An isoleucine on a β-strand lies at the heart of this site, with a short helix and charged loops nearby. The target is a Mur ligase C-terminal domain-containing protein from Rhodobacterales, possibly just one domain of it, and the binder is a 93-residue minibinder. Nothing here is measured in a lab: every structure is a prediction, and every effect is judged by computation.

Target sequence: MHRPVVAFAPAGDGSDELRGSARSIPGFHVRDALAAVDAQHPGLPHRSQTIAQAGGVRYVNDSKATNVDSAAKALAAFDKIRWICGGLEKEGGLDGLRPALGSVIKAYVIGREAAGFALQLPEIETEICTTMEVAVTRAMAEAQPGEVVLLAPAAASFDQYDNFEKRGEDFAARVKAGLKG

Starting binder: EELISADKLKPKLENPEGKPIASIRLKPGREVTKEELEFLIRFEIPAMLFLAKNFSPEELKEIKEKIIEDFKNKMSEEELEKIYEEVLKEYLQ

Modelled complex:
């Protein structure tokens, strides 16, 4: 089995136009609300569930974040996020996520509509991975100490999974398998 | 009603050098050219077909309509239909 090769998408020329993509999205009010909830609840399966910590990296499963509002709350809870997202988008697009994107280092997009999803996120680096296997492999390979690999799909799971629980289980299984290798 | 084997339907999605492409990286802060957009659409159609639960005429129609709806503001419907038909034909070989 050949390991996939990351193809270069045509890059911007290294423009200094980072002010609109990284620093224009304040997430402070959402972060405050999510922090309070997390402190009172140790976490439910597939809801901001820490599934592993290794090498200074935290792996968090929020597969239940099936819409933009839930995903924004999940993103607001962490800094330096490698974000796994995508699936069947809910109505309304991704604009509600923009206040929370400031903490996102890179998005790894899954789902049968991954290209369309990624094109809505010009502010951040994205990688169209299509499957959870590729997304987890890439996110784990790139993660650095102090970062969070977060599954917060902002989308329903029915294009690839029976339900969001199966999506979260797949994420967790692949992370754990990758940590053993 | 049985799922069709992935081996029979797996698209051969390769770069010009014949190597498989598993993922595509997009850098922030730049516009995607029309040529790049066409490449992304040609990559996405096989993924949608591979993830389809069956190949009923209704499911194939839904896939085509979704591609057109998602990209109609970036490319003409005529171009999108041509791309879809070309990719589908190659996929079914």

The binder pairs its strand with the target's through backbone hydrogen bonds to T126 and I128. Its first helix lies against target residues R112 to L119, and its second reaches target E113. Each round mutates the running best, initially the starting binder.

## Round 1: E44->R

Binder E44, in the first helix, contacts target E113 and A115 and hydrogen bonds to the backbone of A115 and G116. What does E44->R do?

The mutant underperforms by a wide margin in silico, and cannot be placed reliably on the target. Backbone NH groups at the start of a helix favor hydrogen-bond acceptors, so arginine's long, positive donor side chain is probably a poor match.

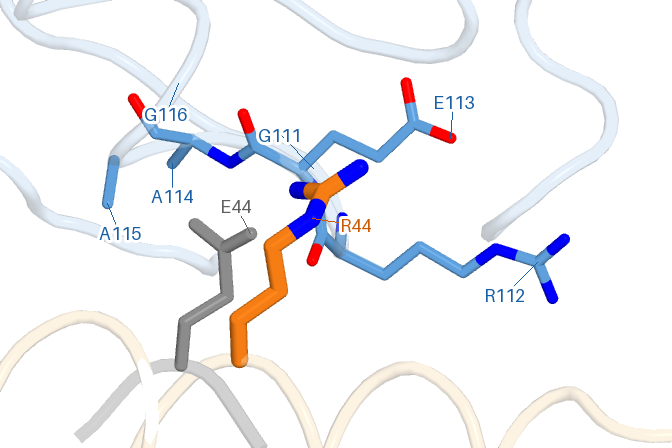
E44->R is overlaid on the earlier pose near target R112 to G116, with the old side chain gray, the new one orange and target residues blue. Dashes in these pictures mark polar contacts in a single prediction; the text counts only contacts that most of the models share.

## Round 2: L37->I

Binder L37, also in the first helix, only grazes target L119. Does L37->I change anything?

In silico the two are about level, so leucine stays. I37 makes no consistent target contact. The binder shifts, with R25 gaining a salt bridge to target E142 and L51 trading target R112 for T130. This position seems peripheral.

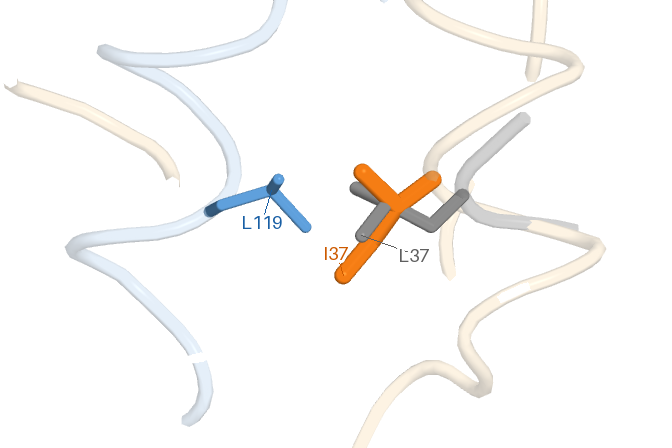
L37->I is shown with target L119.

## Round 3: S23->T

Binder S23, just before the strand, hydrogen bonds to target E127 and rests against E127 and C129. How does S23->T fare?

It underperforms heavily in silico, leaving the binding mode uncertain. Threonine keeps the hydroxyl, but its extra methyl may crowd the spot or turn that hydroxyl away from the target's carboxylate.

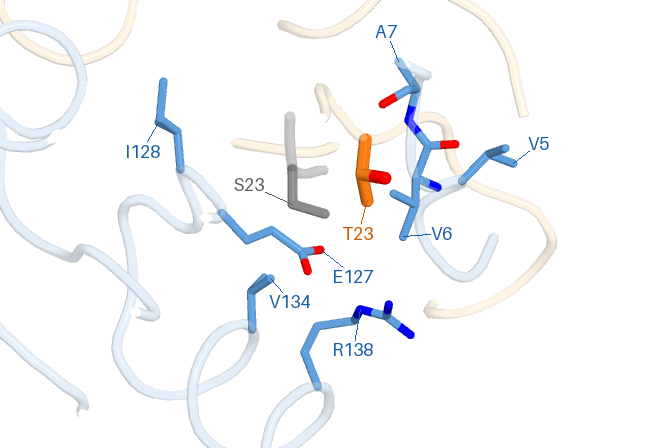
S23->T is overlaid on the earlier pose near target E127, I128 and V134.

## Round 4: A47->R

Binder A47, in the first helix, has only slight contact with target R112 and T130. What follows from A47->R?

The design underperforms the running best in silico. R47 contacts and hydrogen bonds to target T130, and binder A22 settles against target V134, but binder K66 loses its packing on target E113. Accommodating the long side chain may cost more than the new bond returns.

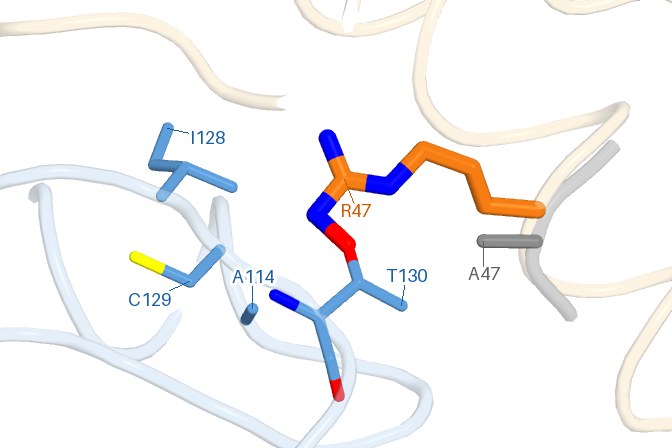
A47->R is shown with target A114, I128, C129 and T130.

## Round 5: A22->F

In the loop before the strand, binder A22 brushes target I128, C129 and V134. What is the effect of A22->F?

Phenylalanine underperforms alanine in silico, and no dependable arrangement emerges. Although the neighbors are largely nonpolar, there may be too little room for a ring.

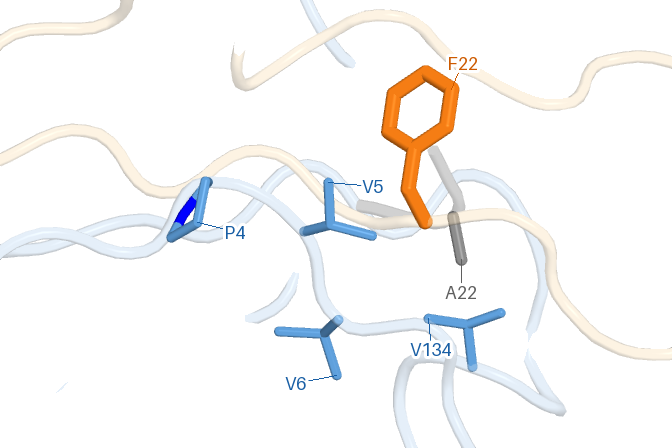
A22->F is shown with target P4, V5, V6 and V134.

## Round 6: L26->N

Binder strand residue L26 forms a backbone hydrogen bond with target T126 and leans on I128. How does L26->N compare?

It severely underperforms in silico, with no trustworthy placement. Asparagine could make the same backbone bond, so the likely causes are lost hydrophobic packing and its weaker preference for strands.

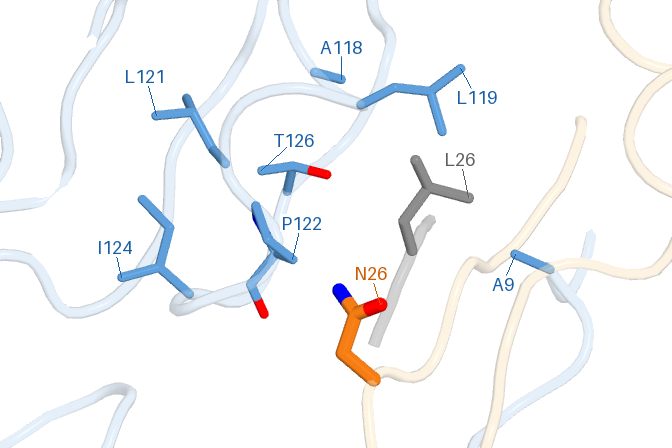
L26->N is overlaid on the earlier pose near target A118, L119, I124 and T126.

## Round 7: R30->F

Binder R30, in the loop after the strand, lightly touches target A9 and P10. What happens with R30->F?

The variant greatly underperforms in silico, and its position on the target is unresolved. Such faint contacts do not explain the drop, though an exposed ring might disturb the loop.

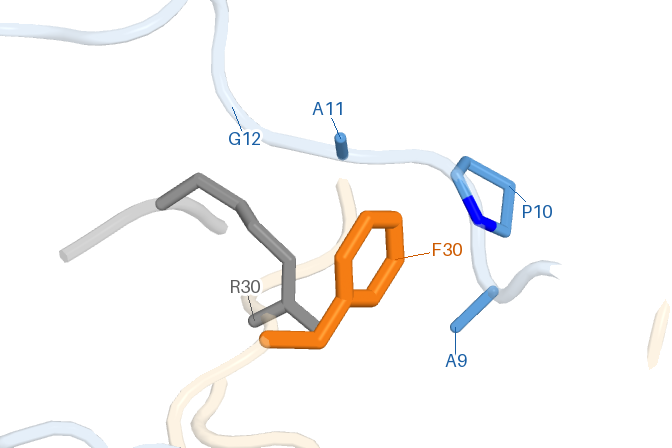
R30->F is overlaid on the earlier pose near target A9 to G12.

## Round 8: I24->L

Binder strand residue I24 meets target I128 through both backbone hydrogen bonding and packing. What does the isomeric swap I24->L bring?

Leucine underperforms in silico and yields no convincing complex. Isoleucine branches at its β-carbon, which favors strands and may give the shape needed against target I128.

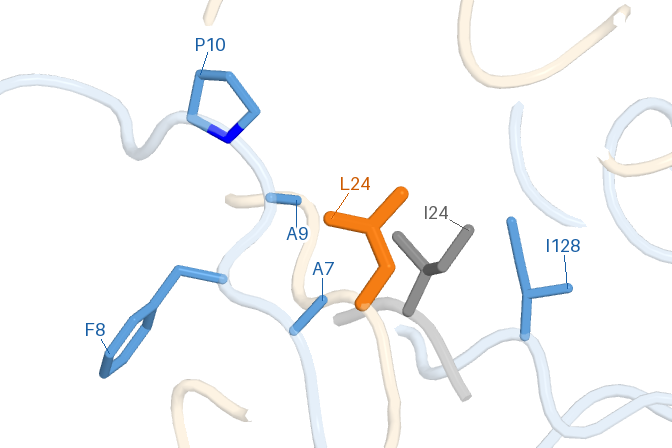
I24->L is overlaid on the earlier pose near target A7 to P10 and I128.

## Round 9: P28->L

Just past the strand, binder P28 sits against target I124 and E125. Where does P28->L leave the design?

It ends up underperforming sharply in silico, without a well-defined binding mode. Proline's ring restricts the backbone, which may hold the turn that lets binder G29 hydrogen bond to target P122.

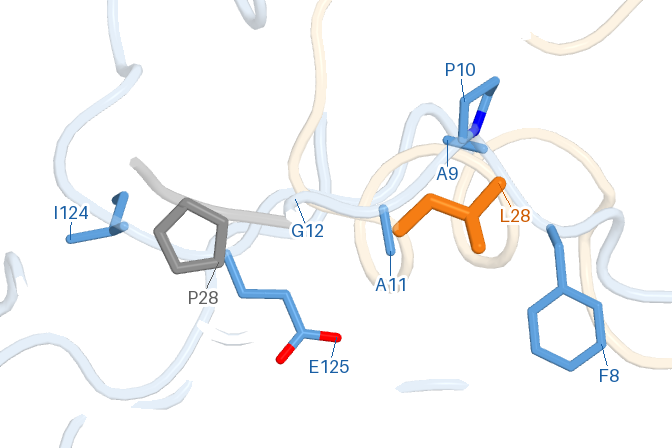
P28->L is overlaid on the earlier pose near target F8, I124 and E125.

## Round 10: L40->Q

Binder L40, in the first helix, lies against target L119. What comes of L40->Q?

In silico, glutamine underperforms by a long way, and the docking becomes uncertain. A polar amide probably pays to shed water here without replacing the leucine-to-leucine packing.

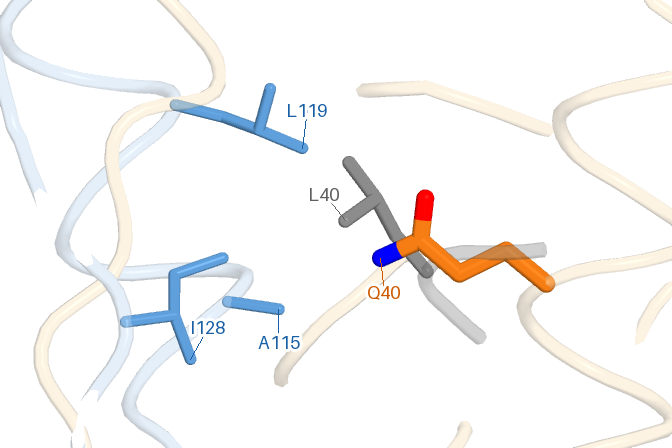
L40->Q is overlaid on the earlier pose near target A115, L119 and I128.

## Round 11: A22->I

Binder A22 still skims target I128, C129 and V134. How does A22->I turn out?

This mutant strongly underperforms in silico and has no reliable placement. Both larger hydrophobic residues fall behind alanine, suggesting that space is tight. Branching close to the backbone may make isoleucine especially awkward.

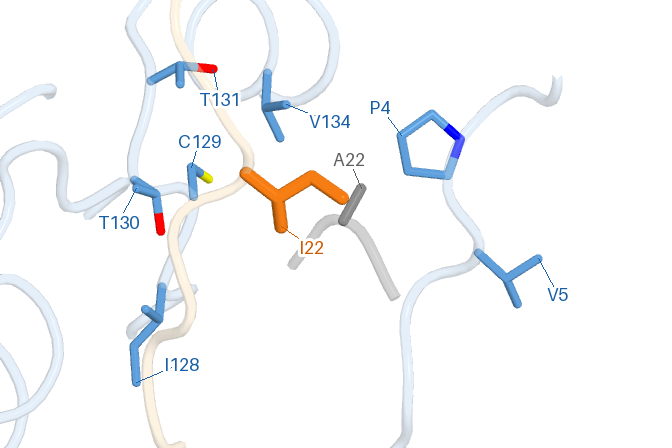
A22->I is overlaid on the earlier pose near target I128, C129, T130 and V134.

## Round 12: I21->L

Binder loop residue I21 makes only glancing contact with target A7. Does I21->L matter?

It does: the mutant underperforms in silico, with its docking in doubt. The contacts offer no explanation, although isoleucine may help shape the binder's approach to its strand.

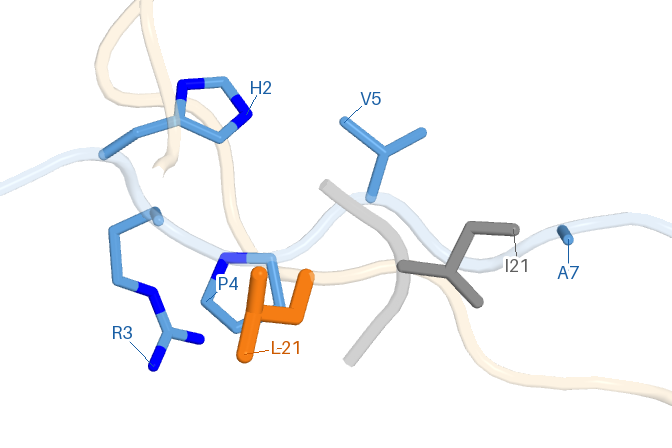
I21->L is overlaid on the earlier pose near target P4, V5 and A7.

## Round 13: I24->M

Binder I24 pairs with and presses against target I128. What about I24->M?

Methionine underperforms the running best in silico, and the complex is poorly defined. Like leucine, it is hydrophobic but lacks a β-branch, so hydrophobicity alone appears insufficient.

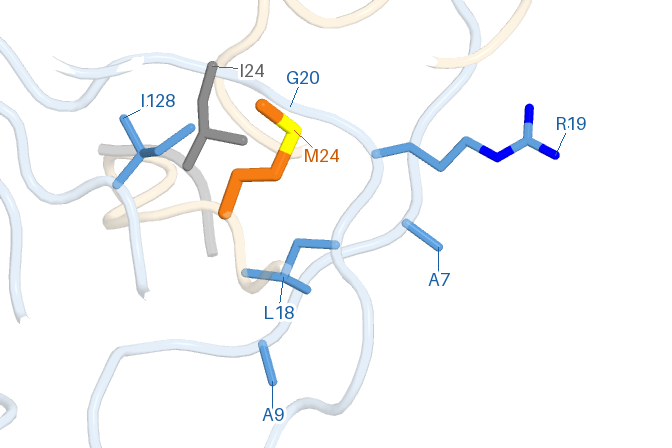
I24->M is shown with target A7, A9, L18 and I128.

## Round 14: L37->M

Binder L37 sits at the edge of contact with target L119. How does L37->M perform?

It roughly ties in silico and is not kept. M37 does pack against target L119, but the binder shifts and its V32 loses that same contact. These changes may cancel, and both substitutions suggest a tolerant position.

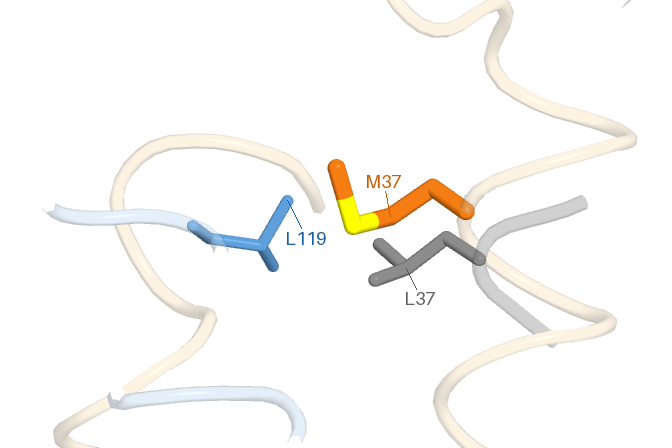
L37->M is shown with target L119.

## Round 15: E44->Q

Binder E44 lies against target E113 and A115 and hydrogen bonds to the backbone of A115 and G116. What does E44->Q do?

It outperforms the running best in silico and takes its place. Q44 keeps those contacts, while a shift brings binder D70 near the like-charged target E113. Glutamine likely helps by retaining glutamate's size and an acceptor oxygen, which arginine does not, while removing a negative charge beside target E113.

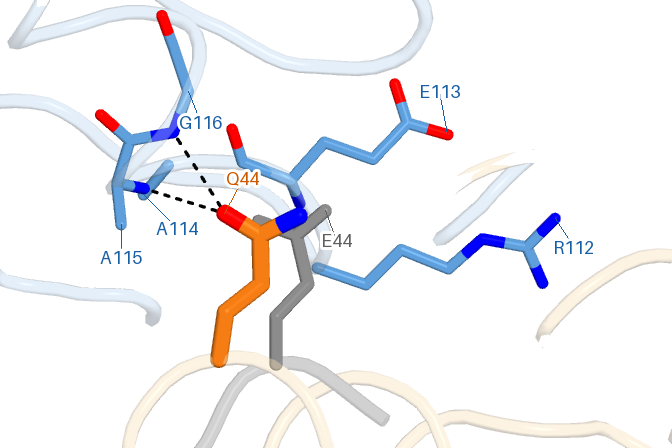
E44->Q is shown with target R112 to G116.

## Round 16: I24->R

With Q44 carried forward, binder I24 remains paired with and packed against target I128. How does I24->R fare?

Arginine underperforms drastically in silico, giving no credible placement. It lacks the β-branch, as leucine and methionine do, and brings a charge to a nonpolar contact, which may explain the larger loss.

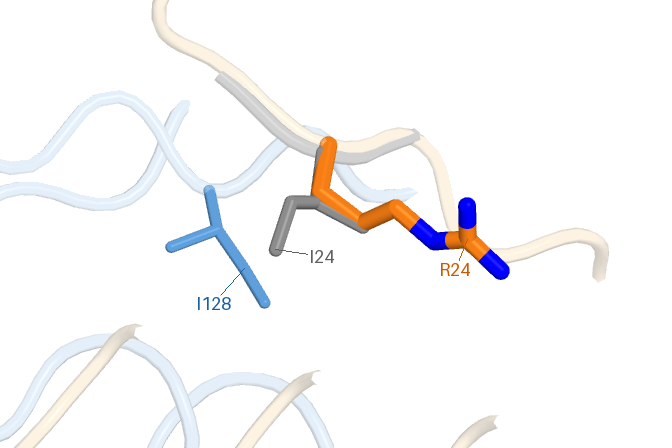
I24->R is shown with target I128.

## Round 17: K66->R

Binder K66, in the second helix, rests against target E113 and forms a salt bridge with it. What results from K66->R?

The mutant outperforms the running best by a wide margin in silico and is kept. R66 preserves both interactions, and as the binder shifts, its M48 gains contact with target E113 and its K74 with target L119. Arginine's flat guanidinium may grip the carboxylate better than lysine's amine, and the added packing may contribute too.

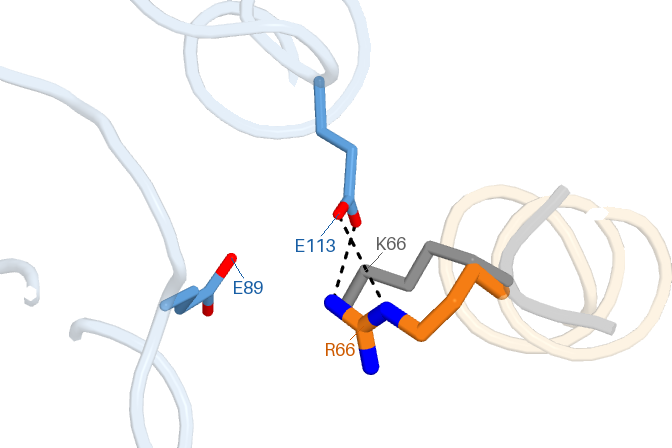
K66->R is shown with target E89 and E113.

## What this target wants

The best design carries E44->Q and K66->R. It far outperforms the start in silico, and its interface is predicted with confidence.

Final binder: EELISADKLKPKLENPEGKPIASIRLKPGREVTKEELEFLIRFQIPAMLFLAKNFSPEELKEIKERIIEDFKNKMSEEELEKIYEEVLKEYLQ

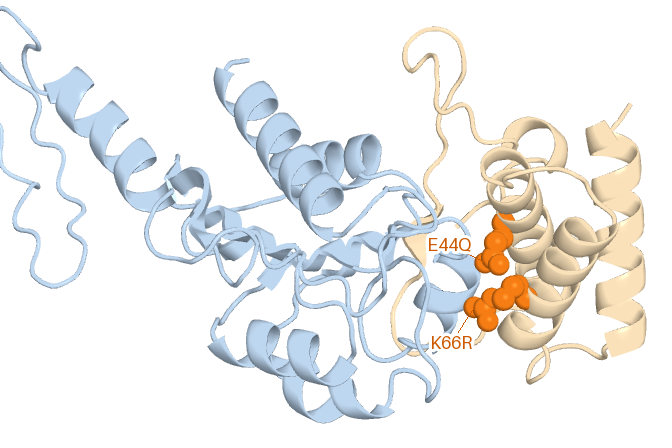
The whole final complex shows the target in pale blue, the binder in pale orange and the mutated side chains as orange spheres.

The predictions favor a binder strand paired with target T126 and I128, with β-branched I24 and hydrophobic L26 against I128. On either side, they favor a small A22, S23 bonded to target E127, and P28 at the turn. Binder I21 and R30 are also best retained, despite their faint contacts.

Across the helices, the modelled interface prefers nonpolar L40 against target L119, neutral Q44 bonded to the backbone of target A115 and G116, and R66 paired with target E113. Binder position 37 accepts the hydrophobic alternatives tried.

The computed results argue against bulk at binder positions 22 and 23, polar replacements at 26 and 40, and arginine at 24, 44 or 47. Here the favored mutations refine existing interactions, while a new contact alone is no assurance of stronger predicted binding.